# Changing a minibinder against a Rap1a/Tai family immunity protein

The target is a Rap1a/Tai family immunity protein from Paraburkholderia.

Target sequence: MKRLSCLVALSCALVSSGVAAQGLENAATFYNACKTPENLDLCAMFLAGYTSGARVQAVVSRQRELYCMPPDTTHKQKLDTVLSYMSTVPAGQTQPTASLVYKAFVRAWPCR

Starting binder: MKKSLEEILEEYIKLKKEIKGLSQEERRERIYEFLKKNFDPSNAVYYGFVDVLVERGALTKESGEKIIEEKEKEQ

Predicted starting complex, target first:
Amino acid sequence: MKRLSCLVALSCALVSSGVAAQGLENAATFYNACKTPENLDLCAMFLAGYTSGARVQAVVSRQRELYCMPPDTTHKQKLDTVLSYMSTVPAGQTQPTASLVYKAFVRAWPCR
Amino acid sequence: MKKSLEEILEEYIKLKKEIKGLSQEERRERIYEFLKKNFDPSNAVYYGFVDVLVERGALTKESGEKIIEEKEKEQ
């Protein structure tokens, strides 16, 4: 009865405290997880891995990146740029994190 | 065989849970040992991870440089 309802609420709270790396590919999940200070290192690591993979793919495909990020840009600056851009996207949209990361970087660091 | 970004992040998530509540010095030691065990110089993801951890203060710059140097010599 009421005590069972409290146990269900505790279970929901425990689930909400966890982060799975697989979910970070969804932009809404990324935004909600990564605006939490506890997760900033994980989120910066995700971005660093994602941008490393995107660079390799661009070289292999003989394509240029469409943004011109200064080489001394910090990982925190990259994350803050992505989160700031994501805050302008309507809540509830399902989009790939990679798509919004790319758009955020092009907006912040255009190449002319 | 290279681990994916998601596989490496899941291992890091498990580490974070294990070290939660430890002092900053103890967390740095555990992160250093994690990287000593797992860093793979053929996988660019690990170079980015070291940079992030150093910037965040979770790993010292000296420790990051030492790990990279040792692991590259093993190749």
């Amino acid at each position: 009865m009421k005590r069972l309802s409290c146990l269900v609420a505790l279970s929901c709270a425990l689930v909400s405290s966890g982060v799975a790396a697989q979910g970070l590919e969804n932009a809404a999940t990324f935004y909600n997880a990564c605006k939490t200070p506890e997760n900033l290192d994980l989120c910066a690591m995700f971005l660093a891995g994602y941008t490393s993979g995107a660079r390799v793919q661009a070289v292999v495909s003989r394509q240029r990146e469409l943004y011109c990020m200064p080489p001394d840009t910090t990982h925190k600056q990259k994350l803050d740029t992505v989160l700031s851009y994501m805050s302008t996207v309507p809540a509830g949209q399902t989009q790939p994190t990679a798509s919004l990361v790319y758009k955020a970087f092009v907006r912040a660091w255009p190449c002319r | 065989m290279k681990k994916s970004l998601e596989e490496i992040l899941e291992e890091y998530i498990k580490l974070k849970k294990e070290i939660k509540g430890l002092s900053q010095e103890e967390r740095r030691e555990r992160i250093y040992e994690f990287l000593k065990k797992n860093f793979d110089p053929s996988n660019a993801v690990y170079y980015g991870f070291v940079d992030v951890l150093v910037e965040r203060g979770a790993l010292t710059k000296e420790s990051g440089e030492k790990i990279i140097e040792e692991k590259e010599k093993e190749q």

Every structure and every verdict on binding here is computed rather than measured.

## Leu9→Met

Q: Leu9, in the binder's first helix, packs against the target's Ala21, Leu42 and Phe46. Which way does Leu9→Met shift predicted affinity?

A: Downward. The variant has no reliable modelled pose, so the starting design remains the running best. Methionine is also hydrophobic, but this patch may prefer leucine's compact, branched shape.

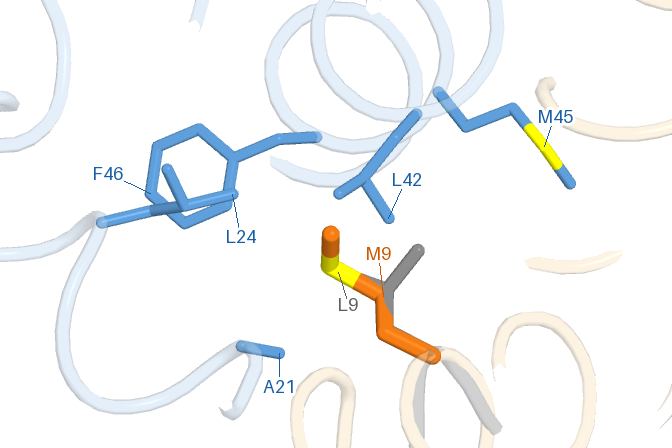
Leu9→Met beside target Ala21, Leu42 and Phe46, with the old side chain gray, the new one orange and target residues blue. Here and below, any dashes link polar atoms that lie close in one sampled model; the discussion ignores those that don't recur across predictions.

## Phe49→Val and Asp51→Trp

Q: In the binder's third helix, Phe49 rests on target Met45 and Asp51 on target His75. Could you say whether Phe49→Val with Asp51→Trp is favourable?

A: No, the pair is predicted to be unfavourable and is dropped. No convincing pose emerges. Valine may be too short, or tryptophan too bulky, but this variant cannot separate the two.

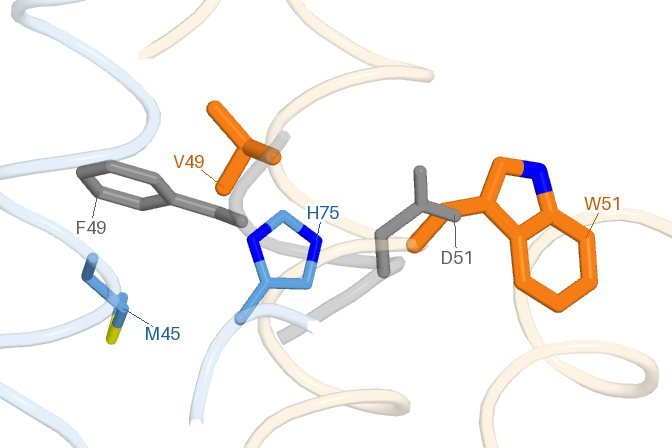
Phe49→Val and Asp51→Trp laid onto the earlier pose, near target Met45 and His75.

## Leu5→Ser and Ile13→Lys

Q: In the first helix, Leu5 touches target Phe46 and Gly49, while Ile13 touches target Ala20, Ala21 and Leu42. Give me a call on Leu5→Ser with Ile13→Lys: keep, cut or indifferent?

A: Cut; predicted binding worsens, and the binder cannot be placed with confidence. Both changes put polar groups against nonpolar surface, so either could be responsible.

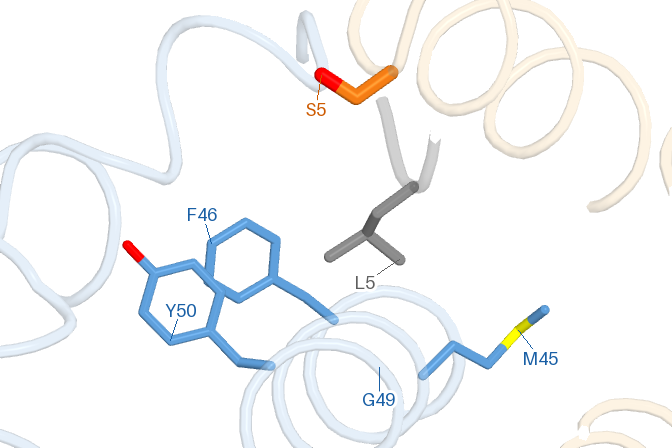
Leu5→Ser laid onto the earlier pose, near target Phe46 and Gly49.

## Glu10→Asp and Asp51→Glu

Q: The binder's Glu10 packs on target Ala21 and hydrogen-bonds to its backbone, and Asp51 leans on target His75. True or false: Glu10→Asp with Asp51→Glu would boost affinity.

A: False; predicted affinity stays about level, and neither change is adopted. Asp10 keeps the hydrogen bond but loses the packing, while Glu51 adds a hydrogen bond to His75. Both swaps preserve charge, and their effects may be small or may cancel.

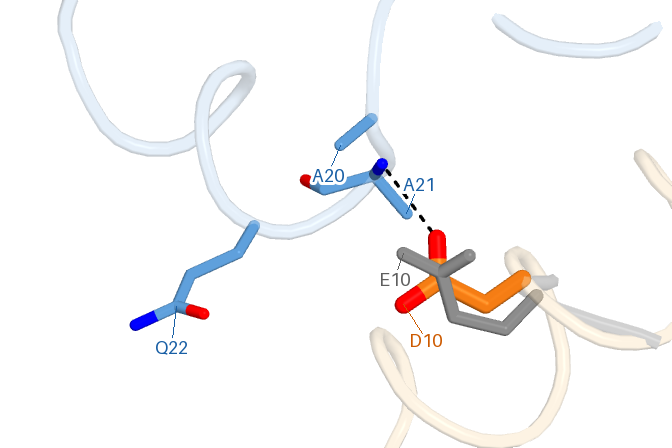
Glu10→Asp beside target Ala20, Ala21 and Gln22.

## Glu6→Met and Lys20→His

Q: Glu6, in the first helix, sits close to the target's like-charged Glu25. Lys20, in a binder loop, only grazes target Glu38. Should Glu6→Met with Lys20→His be avoided?

A: No, the pair boosts predicted binding and becomes the running best. Met6 packs against target Ala21, Glu25 and Phe46, while His20 makes no lasting contact. Elsewhere, binder Asp51 gains a hydrogen bond to target His75, and Leu5 leaves Phe46. Trading charge repulsion for packing is a plausible explanation, though neither change is tested alone.

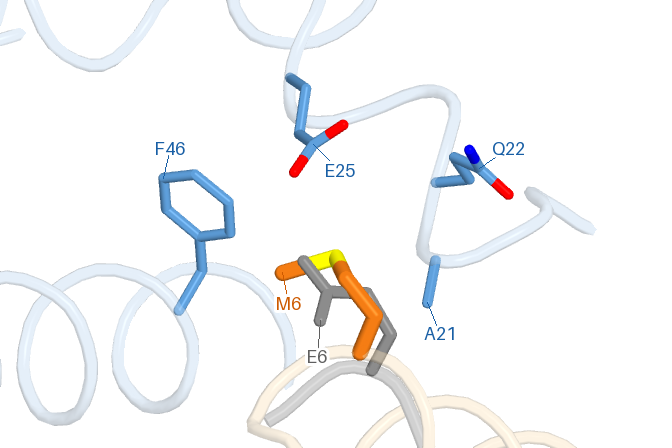
Glu6→Met beside target Ala21, Gln22, Glu25 and Phe46.

## Lys16→Asn

Q: The binder's Lys16, in the first helix, packs against target Asp41, forms a salt bridge with it and hydrogen-bonds to the backbone of target Glu38. In which direction does Lys16→Asn move affinity?

A: Sharply downward in the prediction, so Lys16 stays. No dependable pose is found. Asparagine is uncharged and much shorter, so it cannot form the salt bridge and probably cannot reach that backbone.

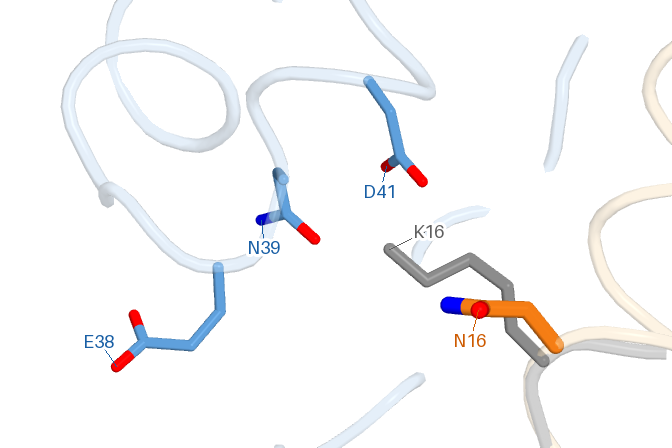
Lys16→Asn near target Glu38, Asn39 and Asp41.

## Tyr12→Leu

Q: One helical turn earlier, Tyr12 hydrogen-bonds to target Asp41 and packs against both it and Met45. Is Tyr12→Leu a favourable change?

A: No, it is predicted to be strongly unfavourable, and Tyr12 stays. Leu12 only brushes target Leu42 and Met45. The binder shifts, with Met6 and Leu9 leaving target Ala21 and Met6 meeting target Leu24 and Phe30. Tyrosine's ring and hydroxyl probably help hold the helix in place, and leucine offers neither.

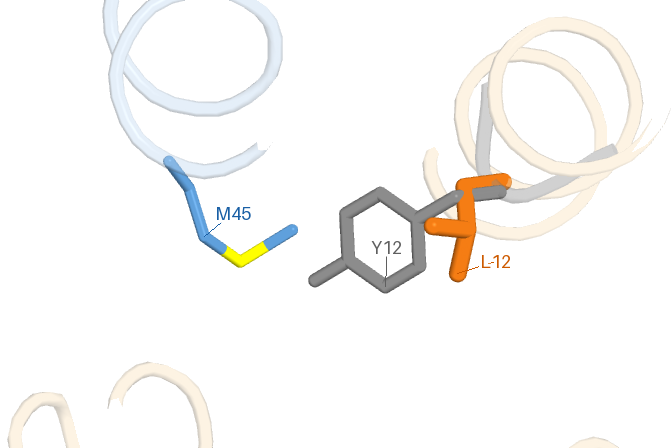
Tyr12→Leu near target Met45, with the old binder laid onto the new pose.

## Arg56→Glu

Q: Arg56, in the binder's third helix, lies against target Leu40 and Asp41. What is the call on Arg56→Glu: keep, cut or indifferent?

A: Cut; predicted binding worsens greatly, and the modelled pose becomes unreliable. The change puts a negative charge beside Asp41, so repulsion is a likely cause, perhaps along with the loss of arginine's long packing surface.

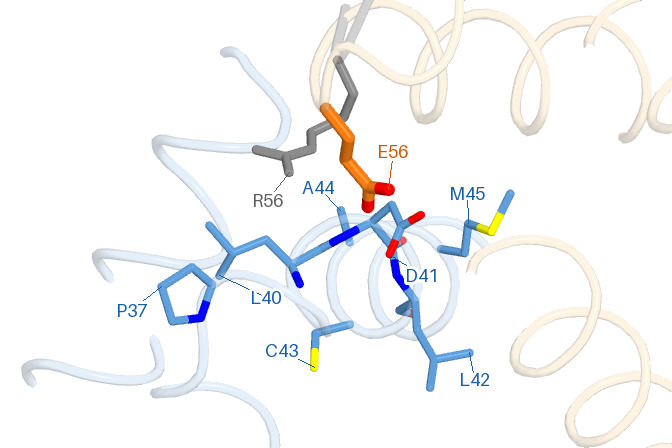
Arg56→Glu laid onto the earlier pose, near target Leu40 and Asp41.

## Ala44→Gln

Q: The binder's Ala44, in the third helix, makes only glancing contact with target Ser52. True or false: Ala44→Gln would raise affinity.

A: True; predicted affinity rises by a large margin, and this variant becomes the running best. Gln44 still only skims Ser52, so the contacts do not explain the gain.

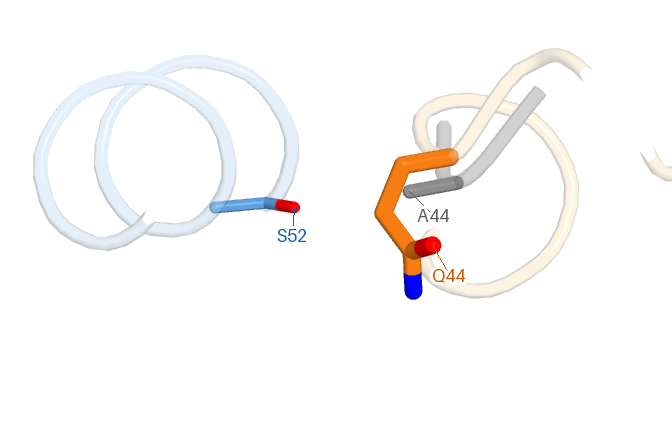
Binder Ala44→Gln beside target Ser52.

## Val52→Gly and Arg56→His

Q: In the third helix, Val52 nestles against the target's Ala44, Met45 and His75, and Arg56 against its Leu40 and Asp41. Should Val52→Gly with Arg56→His be avoided?

A: Yes, predicted binding drops steeply, and both changes are discarded. Gly52 hardly reaches target Ala44 and His75, and binder Asp51 stops packing on His75. His56 still touches Leu40 and Asp41. Glycine probably leaves a gap and loosens the helix, but histidine's weaker positive character may also matter.

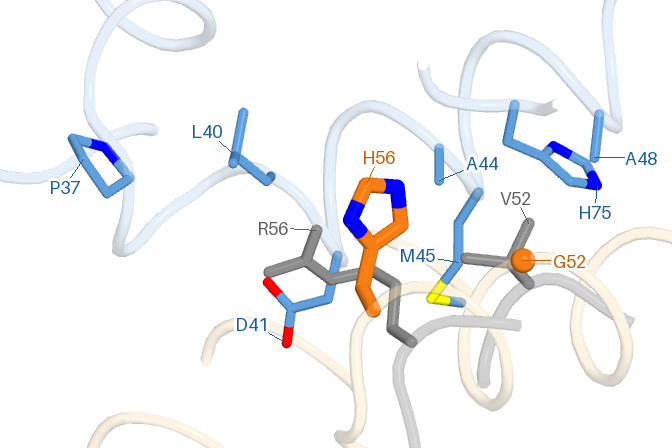
Val52→Gly and Arg56→His among target Leu40, Asp41, Ala44, Met45 and His75.

## Leu5→Gln

Q: In the running best, Leu5 packs only against target Gly49. Which way does Leu5→Gln push affinity?

A: Downward; affinity likely drops, so Leu5 stays. Gln5 keeps the Gly49 contact and adds a hydrogen bond to the backbone of target Phe46. That bond may not repay the cost of drawing a polar amide away from water.

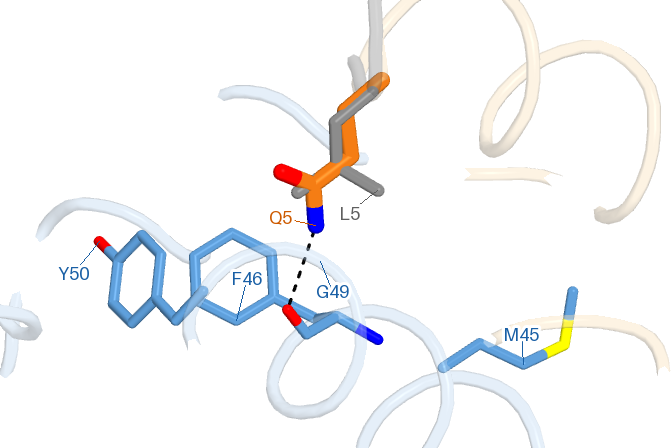
Leu5→Gln beside target Phe46 and Gly49.

## Leu53→Phe

Q: Leu53, in the binder's third helix, is one of several side chains around target Met45. Would you call Leu53→Phe favourable?

A: No, the prediction is unfavourable, and the change is dropped. Phe53 still packs on Met45, and binder Val45 gains contact with target Gly49. The contacts show no clear cause, though a rigid ring may fit this shared space less well.

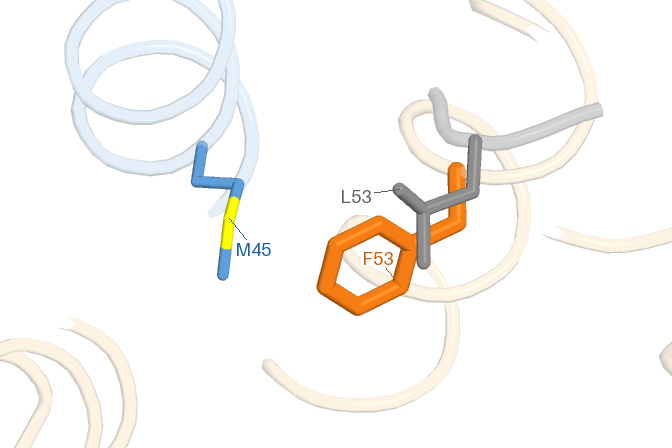
Leu53→Phe beside target Met45.

## Leu9→Arg and Phe49→Ile

Q: The binder's Leu9 now touches target Ala21, Leu42, Met45 and Phe46, and Phe49 touches Met45. Keep, cut or indifferent on Leu9→Arg with Phe49→Ile?

A: Cut; predicted binding is far weaker. Arg9 hydrogen-bonds to target Asn39 and retains only Leu42 of its old partners, while Ile49 stays on Met45. The pose shifts, pulling binder Met6 off target Ala21 and Glu25. A charge in the hydrophobic patch is a likely culprit, although Ile49 may contribute.

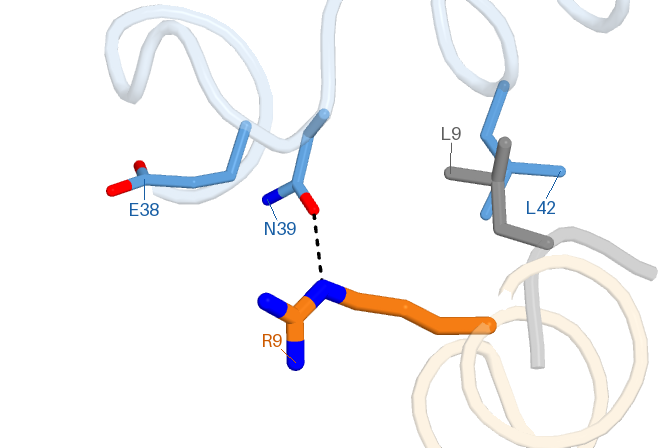
Leu9→Arg near target Glu38, Asn39 and Leu42, with the old binder laid onto the new pose.

## Tyr12→Phe and Lys16→Leu

Q: The binder's Tyr12 hydrogen-bonds to target Asp41 and packs on Met45, while Lys16 engages Asp41 and the Glu38 backbone. True or false: Tyr12→Phe with Lys16→Leu would boost affinity.

A: False; predicted affinity falls heavily, no credible pose remains, and the pair is rejected. Together the changes remove the hydroxyl and the positive charge that meet Asp41. This probably strands its carboxylate against nonpolar side chains, though each change's share is unknown.

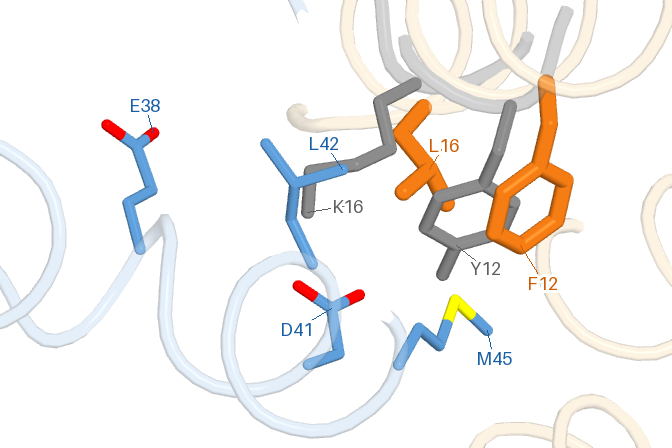
Tyr12→Phe and Lys16→Leu laid onto the earlier pose, near target Glu38, Asp41 and Met45.

## Asp51→Leu and Glu55→Ala

Q: The binder's Asp51 packs on target His75 and hydrogen-bonds to it. Glu55 packs on target Thr74 and His75 and hydrogen-bonds to the backbone of His75 and Lys76. Should Asp51→Leu with Glu55→Ala be avoided?

A: Yes, predicted binding drops sharply, so both acids stay. The binder's placement becomes uncertain. Neither new side chain can accept a hydrogen bond, which probably costs the third helix its hold on this polar patch.

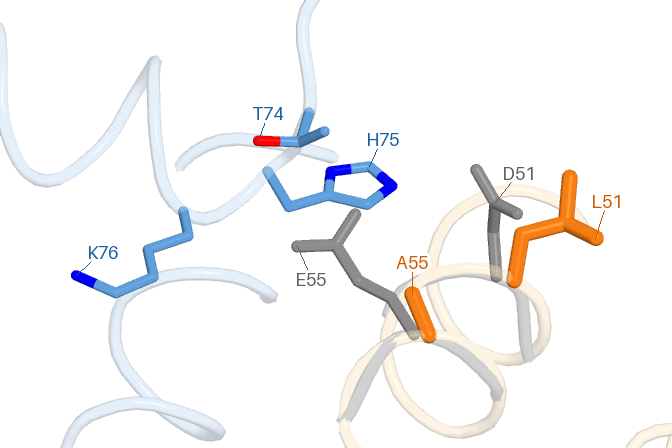
Asp51→Leu and Glu55→Ala laid onto the earlier pose, near target Thr74, His75 and Lys76.

## Glu10→Leu

Q: The binder's Glu10 rests on target Ala21 and hydrogen-bonds to its backbone. Where does Glu10→Leu take affinity?

A: Downward, by the prediction, so Glu10 stays. Leu10 packs on target Gly18 and Ala21 but loses the hydrogen bond, while binder Leu9 and Ile13 slip off target Ala21 and Ala20, respectively. The earlier Asp10 variant kept that bond and held level, suggesting it matters more than packing here.

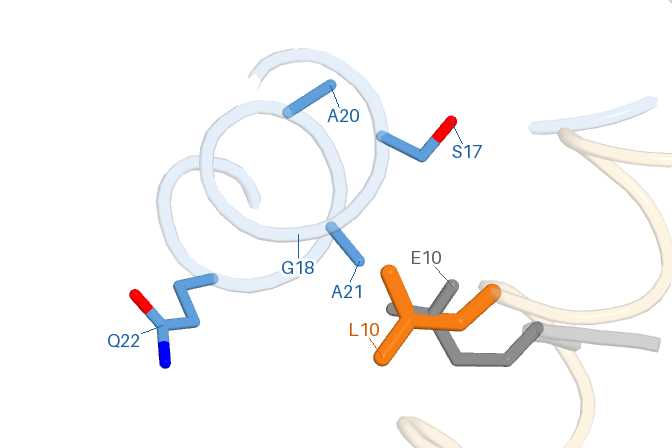
Glu10→Leu beside target Gly18, Ala20 and Ala21.

## Phe49→Met

Q: The binder's Phe49 presses its ring against target Met45. Could you say whether Phe49→Met is favourable?

A: Yes, it is predicted to be favourable and becomes the running best. Met49 packs on the same residue, and binder Ile13 loses touch with target Ala20, so the contacts offer no clear explanation. A long, flexible chain may settle around Met45 better than a ring. Valine and isoleucine appeared here only in paired changes, so their own effects are unknown.

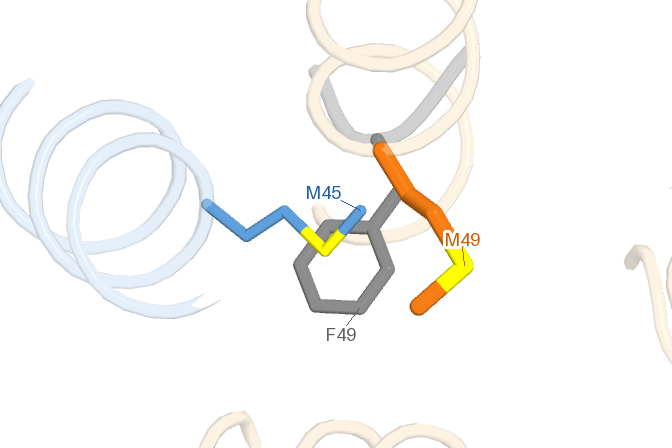
Phe49→Met beside target Met45.

## Leu5→Phe

Q: Near the start of the first helix, Leu5 sits against target Gly49. Give me a call on Leu5→Phe: keep, cut or indifferent?

A: Cut; predicted binding worsens. Phe5 touches both target Phe46 and Gly49, and binder Ile13 regains target Ala20, so lost contacts do not account for the result. Since glutamine also fares worse here, leucine's size and nonpolar character may both matter.

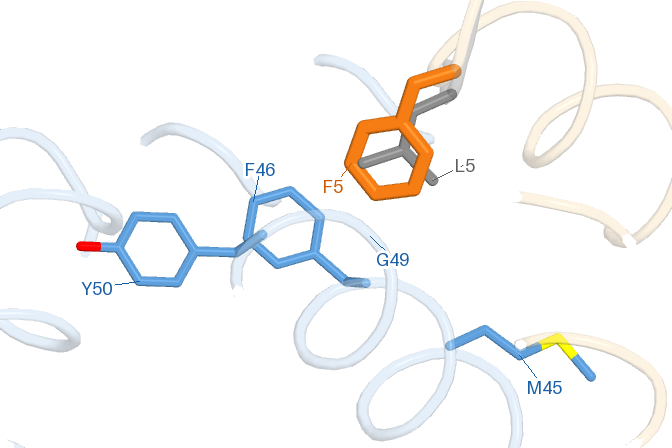
Leu5→Phe beside target Phe46 and Gly49.

## What this target wants from a binder

The best design overall carries Glu6→Met, Lys20→His, Ala44→Gln and Phe49→Met. It is predicted to bind far better than the start, with a confidently modelled interface.

Final binder: MKKSLMEILEEYIKLKKEIHGLSQEERRERIYEFLKKNFDPSNQVYYGMVDVLVERGALTKESGEKIIEEKEKEQ

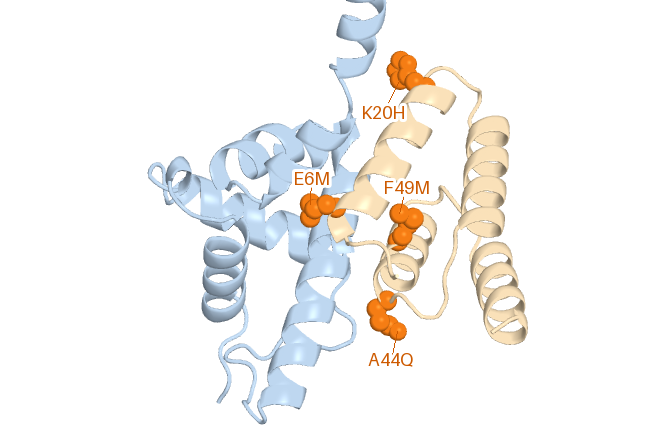
The final complex, with the target pale blue, the binder pale orange and the side chains that differ from the start as orange spheres.

The predictions favour well-fitted hydrophobic side chains over the target's Ala21, Leu42, Met45, Phe46 and Gly49. The binder's first helix supplies Leu5, Met6, Leu9 and Ile13, and its third supplies Met49, Val52 and Leu53 around Met45. Fit seems to matter more than bulk, since leucine beats phenylalanine at positions 5 and 53, and methionine beats it at 49.

They also favour specific polar partners. Target Asp41 is met by the binder's Tyr12 hydroxyl and Lys16 charge, with Arg56 alongside. Binder Glu10 bonds to the target's Ala21 backbone, and the acids at 51 and 55 hold the region around target His75. Gln44 is strongly favoured, for reasons its contacts leave unexplained.

The predictions argue against acids facing target Asp41 and probably Glu25, polar or charged groups on the hydrophobic patch, and trading established hydrogen bonds for nonpolar packing.